The target was the UPF0434 protein AWC07_24835 from Mycobacteriaceae.

Target sequence: MIDDKLLNILVCPVDQGPLLLVSSPDGPVLYNPRLRRAYRIEDGIPVLLVDQARDVGDDEHARFTAPGHPADPR

Starting nanobody (VHH), numbered sequentially rather than by an antibody scheme: EVQLVESGGGLVQPGRSLTLSCAASGFPFRRYIMGWYRQAPGKQRELVAAIAIGRTDYADSVKGRFTISRDNAKNSIYLQMNSLRPEDTALYYCAAIRIPDDDPYWGQGTQVTVSS

Predicted structure:
Amino acid sequence: MIDDKLLNILVCPVDQGPLLLVSSPDGPVLYNPRLRRAYRIEDGIPVLLVDQARDVGDDEHARFTAPGHPADPR
Amino acid sequence: EVQLVESGGGLVQPGRSLTLSCAASGFPFRRYIMGWYRQAPGKQRELVAAIAIGRTDYADSVKGRFTISRDNAKNSIYLQMNSLRPEDTALYYCAAIRIPDDDPYWGQGTQVTVSS
């Protein structure tokens, strides 16, 4: 289980706000629900770069923000 | 091979300062979240300070006294420890933190002892 202080340090490079750690079919991602941008994790390293984010559509957004999502939501 | 080598520990008097260094190799250092943890005898290892791109955070017990920094050119992180107290006595570990894994890559540790 990830330390809560580490979750506080993982912020979006665009708005510097908190990110959600969520599951996806391709593995865990860090998700900005405000801007609907997701950042992948490669070999345990978050790729927190503005130009590496992907846009998230309505269906995926609903899944990422649903209560009880298997990743460690915030 | 991931290697983290801590240095700078020692015996110091209360109220004094000490700088720890950690040299890293074998992984893409600039991209990792790096941290300092400490473990006192009989206690669990605890996060002391963490640093990512443009962001730091600290345990409440060390805020205002400790400063973490990184030098990506030297693949190193540092912990400046000011106003040291006897309760800061611990084995200090450098860590390369993996997400979502809660098992970082660890160094061997460097002992800090704060005593008269």

Every structure and binding outcome here was predicted from a modelled interface, not measured.

## Mutant 1: p.Ile99Leu

Binding was modelled for p.Ile99Leu in the binder's CDR3, which made no appreciable difference. Neither the starting nanobody nor this mutant could be placed reliably on the target, so there were no trustworthy contacts to compare. Moving the branch point of this hydrophobic side chain was not enough to define an interface, and the starting design remained the parent.

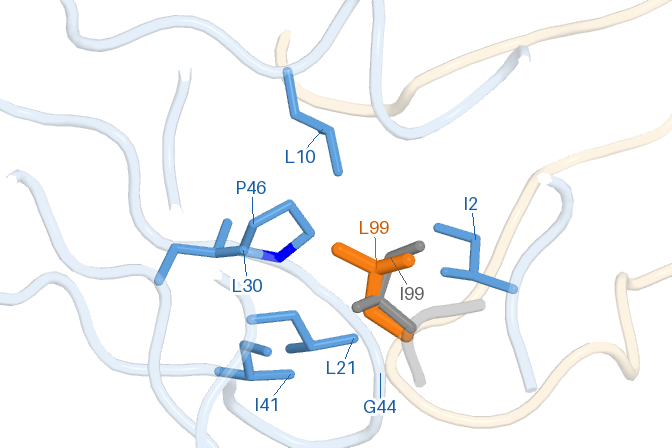
Binder mutation p.Ile99Leu, with the old side chain in gray, the new one in orange, and target residues including Ile2, Leu10, Ile41 and Pro46 in blue. Only one of the repeated predictions is pictured each time, with dashes for its possible hydrogen bonds; some don't hold up in repeat predictions, and the text doesn't count them.

## Mutant 2: p.Ala52Leu and p.Ile99Leu

The binder bearing p.Ala52Leu in CDR2 and p.Ile99Leu in CDR3 was predicted to stick to the target far better than the parent. A well-defined complex appeared, with binder Leu99 nestled against target Ile2, Leu10, Ile41 and Pro46 and its backbone hydrogen-bonded to that of target Gly44. Binder Leu52 only grazed target Ile9, Leu10, Pro46 and Leu48.

Since p.Ile99Leu alone had done little, p.Ala52Leu made the difference in this background. Leucine probably reached a hydrophobic surface that alanine was too short to meet. Both mutations were carried forward in the new parent.

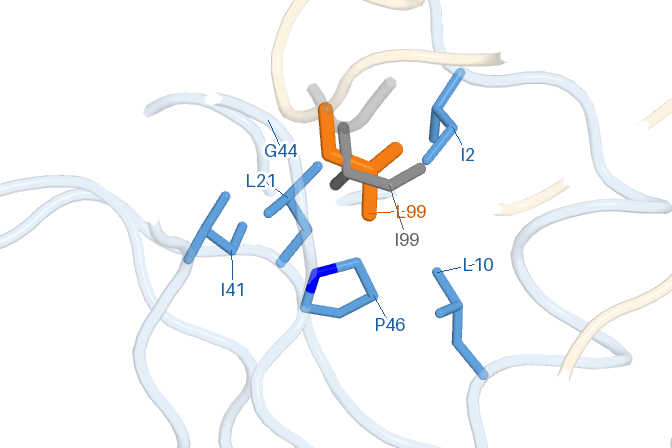
Binder mutation p.Ile99Leu among target Ile2, Leu10, Leu21, Ile41, Gly44 and Pro46.

## Mutant 3: p.Arg31Ile and p.Leu52Met

With p.Arg31Ile in CDR1 and p.Leu52Met in CDR2, the predicted interaction was severely undermined. In the parent, Arg31 formed a salt bridge with target Glu42 and leaned on target Ile45, while the mutant had no dependable binding mode. Isoleucine removed the charge, and flexible methionine may have fitted less well than leucine, but their effects could not be separated.

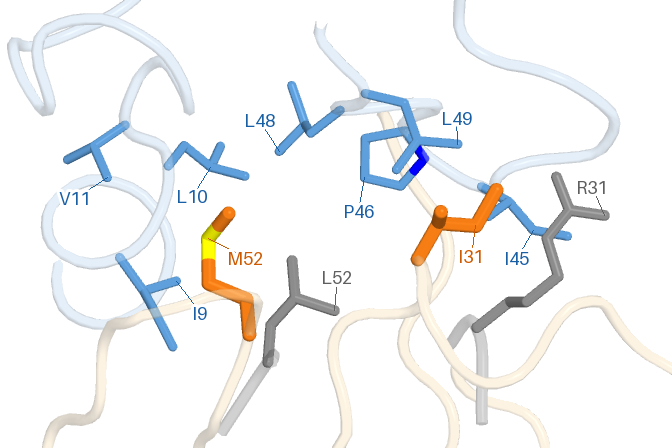
Binder mutations p.Leu52Met and p.Arg31Ile, with target residues including Ile9, Leu10, Ile45 and Pro46.

## Mutant 4: p.Ile97Thr

Compared with the parent, p.Ile97Thr in CDR3 produced far looser predicted binding. Binder Ile97 had rested against Leu6 on a target helix, and with threonine there the complex could no longer be modelled with confidence. Threonine keeps the beta branch but is smaller and carries a hydroxyl, which suggested that this spot needed nonpolar bulk.

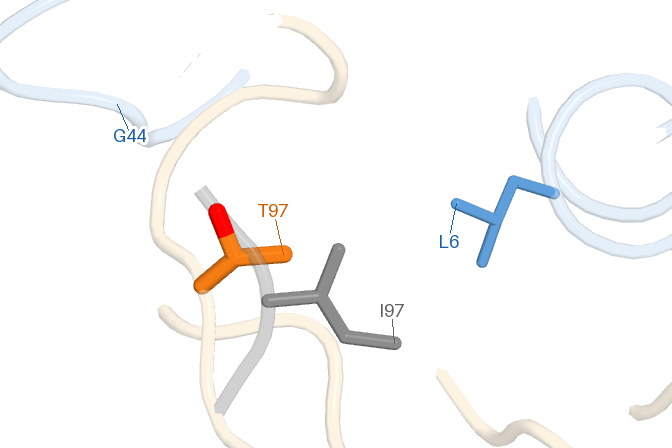
Binder mutation p.Ile97Thr laid onto the parent's pose, beside target Leu6 and Gly44.

## Mutant 5: p.Arg30Ser

If I had to sum up the prediction for p.Arg30Ser in a word, it would be neutral. Neither residue at this CDR1 position made lasting contact with the target. Neighbouring binder Arg31 lost its salt bridge to target Glu42 at no evident cost, so that bridge probably contributed little. The parent stayed as it was.

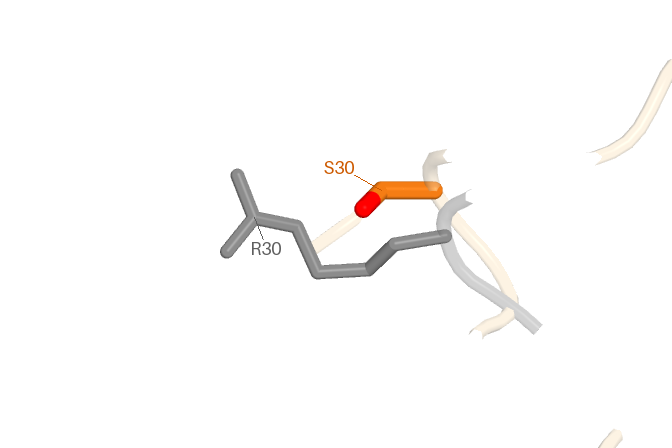
Binder mutation p.Arg30Ser, with no target residue near enough to draw.

## Mutant 6: p.Arg31Leu and p.Asp57Val

Introducing p.Arg31Leu in CDR1 and p.Asp57Val in CDR2 lowered predicted binding. Binder Leu31 still lay against target Ile45 but could not pair with Glu42. Binder Asp57 had contacted target Lys5 and Asn8, hydrogen-bonding to the latter, whereas valine simply sat against Lys5 and Ile9.

Elsewhere, binder Ile33 settled against target Ile9 and binder Asp60 gained a salt bridge to target Lys5, which lost its contact with binder Leu47. The gains did not compensate. The missing hydrogen bond was a plausible cause, though neither mutation was tested alone.

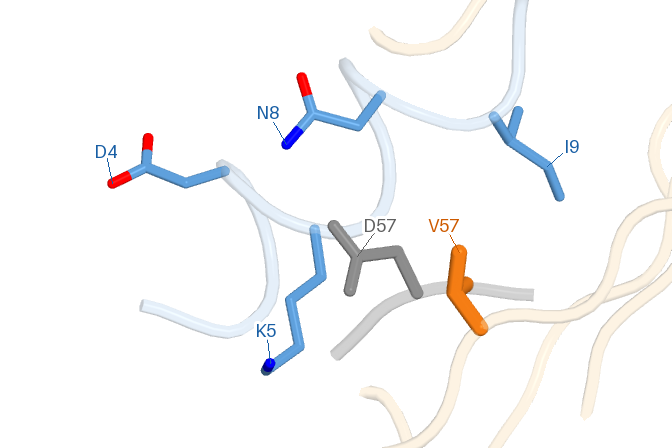
Binder mutation p.Asp57Val beside target Asp4, Lys5, Asn8 and Ile9.

## Mutant 7: p.Arg31Tyr and p.Ile33Tyr

Binding was computed for the CDR1 pair p.Arg31Tyr and p.Ile33Tyr, which hurt it badly. In the parent, Arg31 engaged target Glu42 and Ile45, and Ile33 brushed target Leu6, Ile9, Leu10 and Pro46. The mutant found no convincing placement. Light contact need not mean spare room, and a ring at binder position 33 may have crowded the interface, although the other tyrosine could also have been responsible.

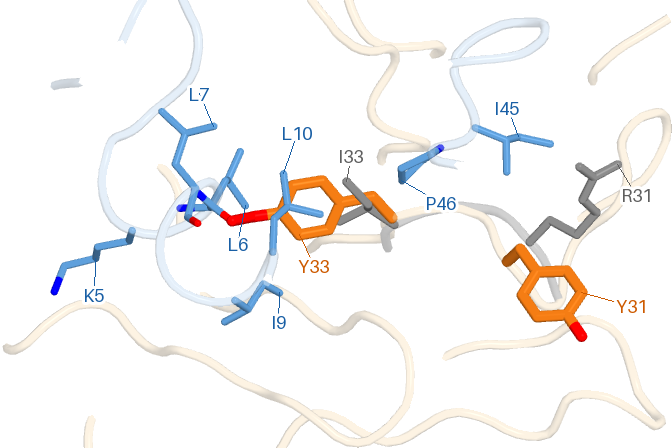
Binder mutations p.Ile33Tyr and p.Arg31Tyr, with target residues including Leu6, Ile9, Leu10, Ile45 and Pro46.

## Mutant 8: p.Asp102Tyr

The binder carrying p.Asp102Tyr in CDR3 was predicted to hold the target less well than the parent. Aspartate had only skimmed target Asp3 and Leu6, while tyrosine pressed against target Leu6 and Leu21. However, binder Arg55 lost a hydrogen bond to the backbone of target Asn8, and binder Asp57 and Leu99 lost their packing with target Lys5 and Ile2, respectively. Accommodating the ring apparently cost more elsewhere than it gained locally.

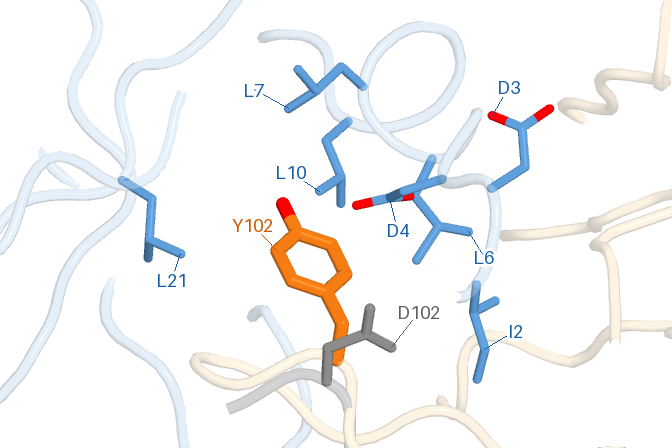
Binder mutation p.Asp102Tyr, with target residues including Ile2, Asp3, Leu6 and Leu21.

## Mutant 9: p.Leu52Val

Owing to p.Leu52Val in CDR2, the modelled interaction was greatly weakened. Leucine's contacts with target Ile9, Leu10, Pro46 and Leu48 had been faint, yet valine left the binder without a reliable orientation, as alanine had. Both are shorter than leucine, so reach seemed to matter here in a way that the light contacts would not have suggested.

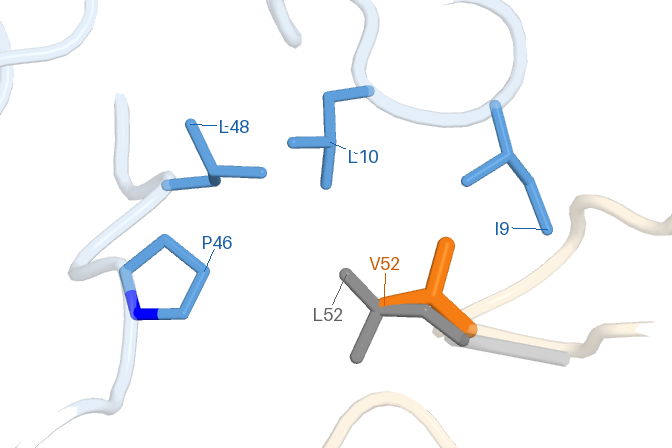
Binder mutation p.Leu52Val near target Ile9, Leu10, Pro46 and Leu48.

## Mutant 10: p.Pro100Val

Relative to the parent, p.Pro100Val in CDR3 gave much looser computed binding. Binder Pro100 had lain against target Leu21 and Pro28, and the mutant yielded no trustworthy complex. Valine is similarly sized and nonpolar, so the likely loss was the proline ring itself, which restricts the backbone and may have held neighbouring binder Leu99 in place.

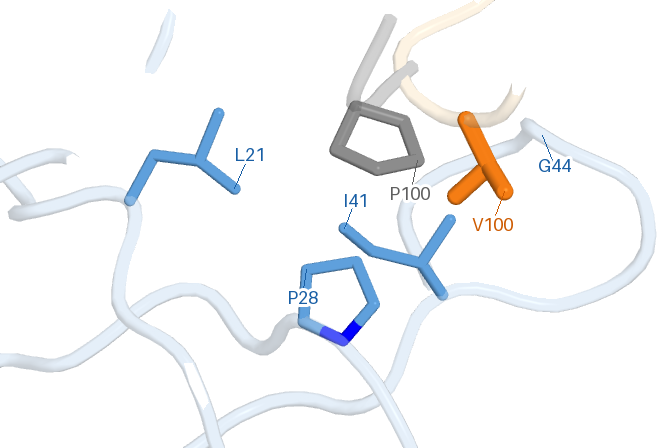
Binder mutation p.Pro100Val near target Leu21, Pro28, Ile41 and Gly44.

## Mutant 11: p.Ile33Val and p.Ile53Asn

In a word, the prediction for p.Ile33Val in CDR1 with p.Ile53Asn in CDR2 was better. Binder Val33 made the same glancing contacts as isoleucine with target Leu6, Ile9, Leu10 and Pro46, and binder position 53 had no persistent partner before or after.

Binder Arg31 lost its bridge to target Glu42, binder Arg55 its hydrogen bond to the target Asn8 backbone, and binder Leu99 its contact with target Ile2. The contacts therefore did not explain the gain, and neither mutation could be credited alone. Both were carried forward in the new parent.

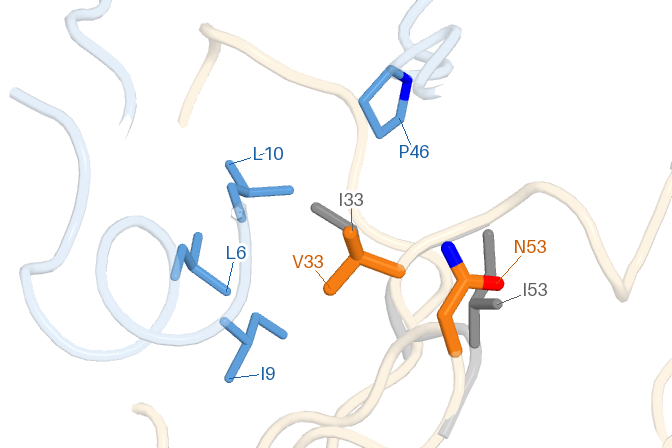
Binder mutations p.Ile33Val and p.Ile53Asn, with target Leu6, Ile9, Leu10 and Pro46.

## Mutant 12: p.Arg30Ser

Introducing p.Arg30Ser into this new parent left predicted binding essentially intact. Once again, neither arginine nor serine engaged the target consistently. Getting the same result in two backgrounds suggested that this CDR1 side chain lay outside the working interface. The mutation was not kept.

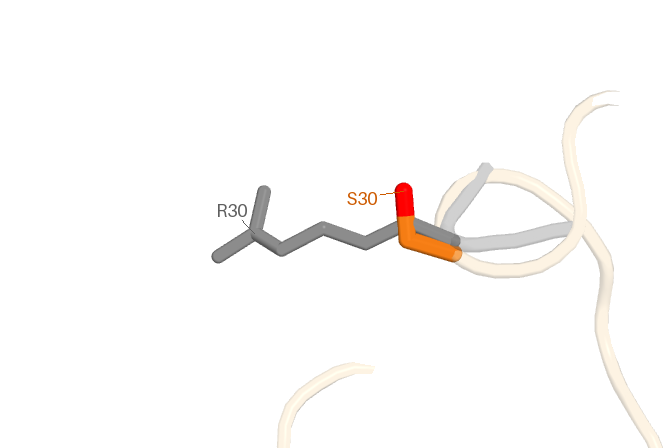
Binder mutation p.Arg30Ser, with no target residue within drawing distance.

## Mutant 13: p.Arg55Leu and p.Asp57Trp

Binding was predicted for p.Arg55Leu with p.Asp57Trp, both in CDR2, and the pair hurt it greatly. Binder Leu55 kept arginine's packing against target Ile9 and Val11. Binder Trp57 still met target Lys5 but lost both the contact and the hydrogen bond with Asn8, and binder Leu47 came away from target Asp3.

Binder Tyr32 gained a hydrogen bond to the backbone of target Asp43, and binder Leu99 regained target Ile2, to no avail. A bulky indole may have suited the polar side of the target helix poorly, though losing the arginine could also have mattered.

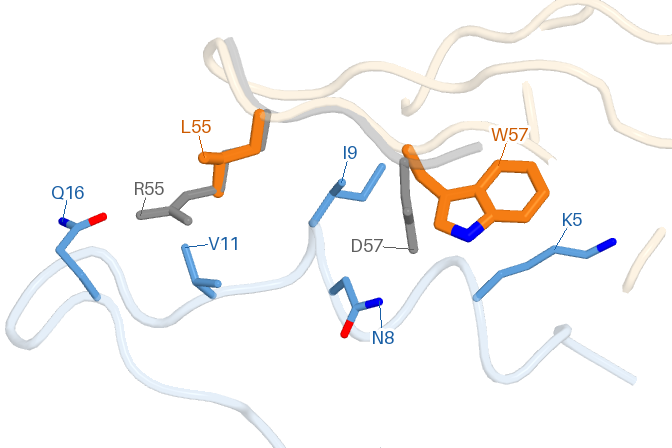
Binder mutations p.Asp57Trp and p.Arg55Leu beside target Lys5, Asn8, Ile9, Val11 and Gln16.

## Mutant 14: p.Arg55Leu and p.Arg98Tyr

The binder bearing p.Arg55Leu in CDR2 and p.Arg98Tyr in CDR3 was predicted to stick far worse than the parent. Binder Leu55 kept target Ile9 but lost Val11, while binder Tyr98 added target Asp43 to arginine's contact with Gly44.

The whole binder shifted. Its Arg31, Val33 and Leu52 gained packing with target Asp43, Leu6 and Pro46, respectively, but its Arg31 and Tyr32 left target Ile45, and its Leu47 left target Asp3. The new seating was apparently poorer, and either mutation could have caused it.

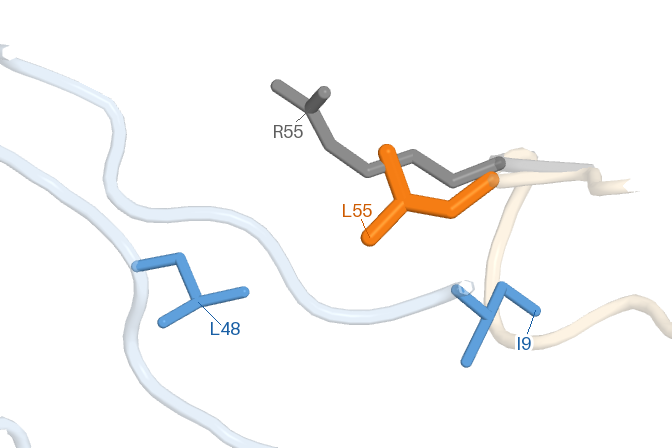
Binder mutation p.Arg55Leu near target Ile9 and Leu48, with the parent laid onto the mutant's pose.

## Mutant 15: p.Arg55Tyr and p.Leu99Tyr

With p.Arg55Tyr in CDR2 and p.Leu99Tyr in CDR3, the computed interaction was badly undermined. The parent's Arg55 had lain across target Ile9 and Val11, and its Leu99 among target Leu10, Ile41 and Pro46. No dependable arrangement emerged for the mutant. Tyrosine may have been too large and polar for the site around binder position 99, but the paired change left that uncertain.

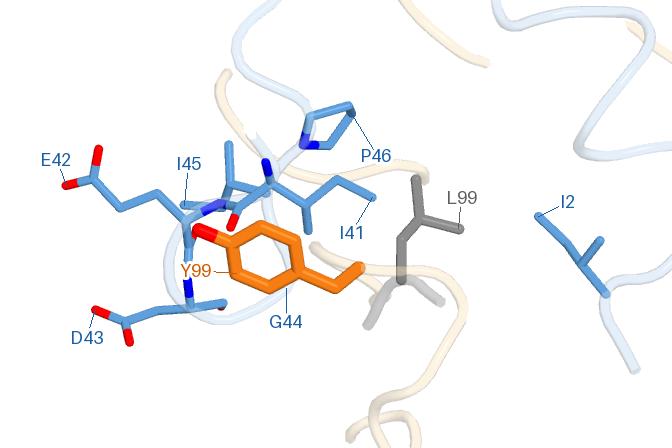
Binder mutation p.Leu99Tyr laid onto the parent's pose, with target residues including Ile2, Ile41, Gly44 and Pro46.

## Mutant 16: p.Tyr58Asn and p.Leu99Phe

Set against the parent, p.Tyr58Asn in CDR2 with p.Leu99Phe in CDR3 produced far looser predicted binding. Binder Phe99 retained leucine's contacts, including the backbone hydrogen bond to target Gly44, and added target Ile2 and Leu6. Binder position 58 stayed at the fringe of target Lys5, but binder Asp57 lost its packing there, while binder Arg55 regained its bond to the target Asn8 backbone.

These contacts did not readily account for so large a drop. The ring may have fitted awkwardly, or removing Tyr58 may have unsettled the binder's CDR2.

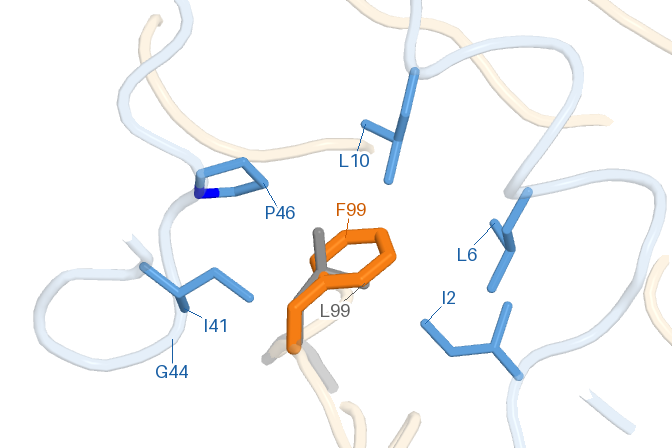
Binder mutation p.Leu99Phe among target Ile2, Leu6, Leu10, Ile41, Gly44 and Pro46.

## Mutant 17: p.Pro100Trp

Summed up briefly, the prediction for p.Pro100Trp in CDR3 was far worse. Tryptophan still lay against target Leu21 and Pro28, binder Val33 gained packing with target Ile9, and binder Arg55 bonded to the target Asn8 backbone. Nothing in those contacts explained the loss. Taken with the valine result, it pointed to a need for proline's shape or backbone restraint.

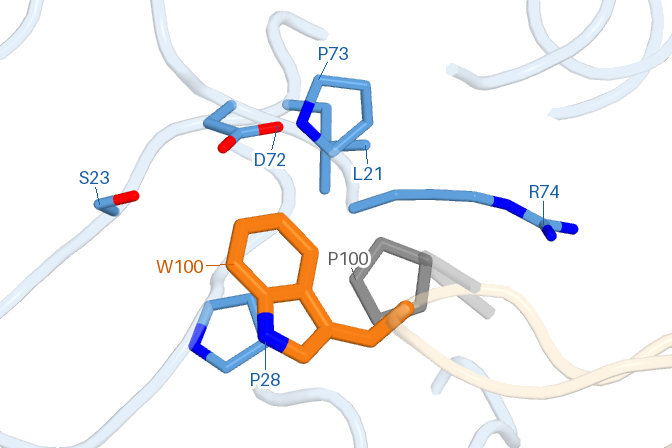
Binder mutation p.Pro100Trp, with target residues including Leu21, Ser23 and Pro28.

## Mutant 18: p.Leu99Ile

Introducing p.Leu99Ile, which restored the original CDR3 residue, raised predicted binding. Binder Ile99 kept target Leu10, Pro46 and the backbone hydrogen bond to Gly44, and traded target Ile41 for Ile2 and Leu6. The salt bridge between binder Arg31 and target Glu42 also returned.

Isoleucine's branching seemed to suit the helix side of this hydrophobic site, a preference that may have been hidden in the first mutant because no defined interface existed yet. This mutant became the parent.

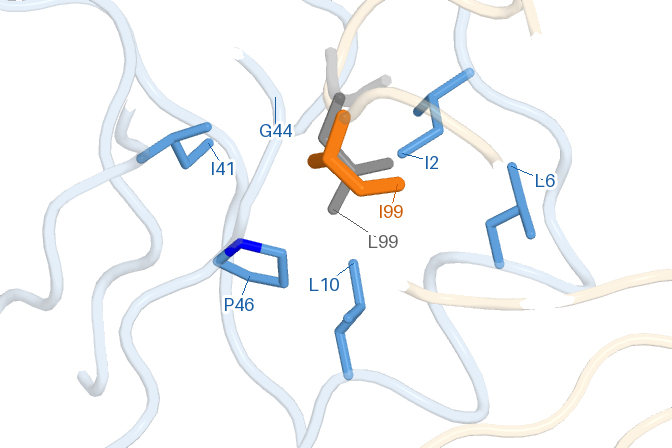
Binder mutation p.Leu99Ile among target Ile2, Leu6, Leu10, Ile41, Gly44 and Pro46.

## Mutant 19: p.Pro28Met and p.Asp57Asn

Binding was modelled for p.Pro28Met in CDR1 with p.Asp57Asn in CDR2, which together hurt it severely. The binder's Pro28 had just reached target Ile45, whereas methionine found no regular partner. Binder Asn57 stayed against target Lys5 and hydrogen-bonded to its backbone, but gave up target Asn8.

Binder Leu47 also lost target Asp3 and Lys5, and binder Arg31 lost its salt bridge. Either a more flexible CDR1 or the missing negative charge beside target Lys5 could have been responsible. The parent was retained.

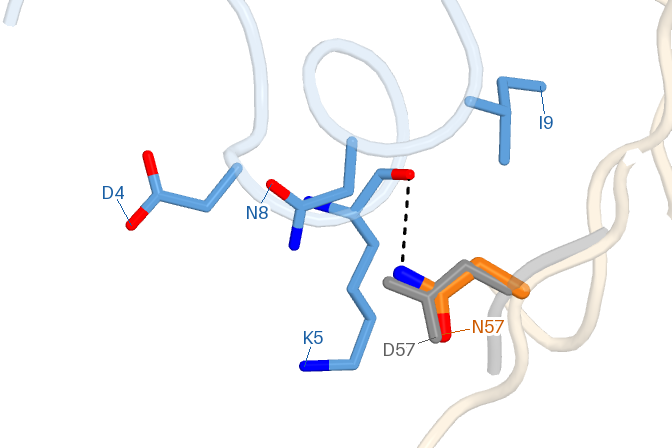
Binder mutation p.Asp57Asn beside target Asp4, Lys5, Asn8 and Ile9.

## The resulting design

The best design overall was mutant 18, with a confidently modelled interface and far better predicted binding than the start. It carried p.Ile33Val, p.Ala52Leu and p.Ile53Asn, position 99 having returned to isoleucine.

Final sequence: EVQLVESGGGLVQPGRSLTLSCAASGFPFRRYVMGWYRQAPGKQRELVAAILNGRTDYADSVKGRFTISRDNAKNSIYLQMNSLRPEDTALYYCAAIRIPDDDPYWGQGTQVTVSS

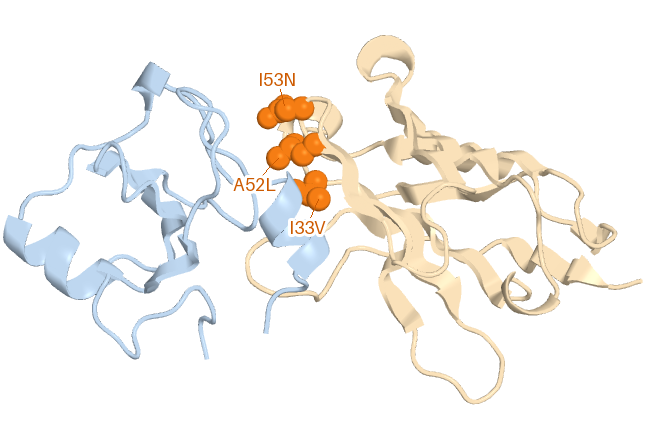
The whole final complex, with the target in pale blue, the binder in pale orange and the side chains that differ from the start as orange spheres.

## What this target wanted

The predictions favored a compact hydrophobic CDR3. Binder Ile97 covered target Leu6, Ile99 sat among target Ile2, Leu6, Leu10 and Pro46 while bonding to the Gly44 backbone, and Pro100 met target Leu21, Pro28 and Ile41. They also favored leucine at binder position 52, despite its light contacts, and binder Val33 and Asn53 as a pair.

Around that core, the favored design had Asp57 hydrogen-bonded to target Asn8, Arg55 across target Ile9 and Val11, and Arg98 against target Gly44, although these positions were only ever changed alongside another. Binder Ala59 and framework Leu47 met target Lys5, with Leu47 also reaching target Asp3 and Leu6, and binder Arg31 and Tyr32 rested on target Ile45. The salt bridge to target Glu42 and the binder's Arg30 side chain both looked dispensable.

The predictions argued against shortening binder Leu52, putting a small polar residue at 97 or replacing Pro100, and more tentatively against giving up Asp57. Every mutant that introduced an aromatic side chain fared worse, even when it added contacts, so the models favored closely fitting aliphatic residues over extra bulk.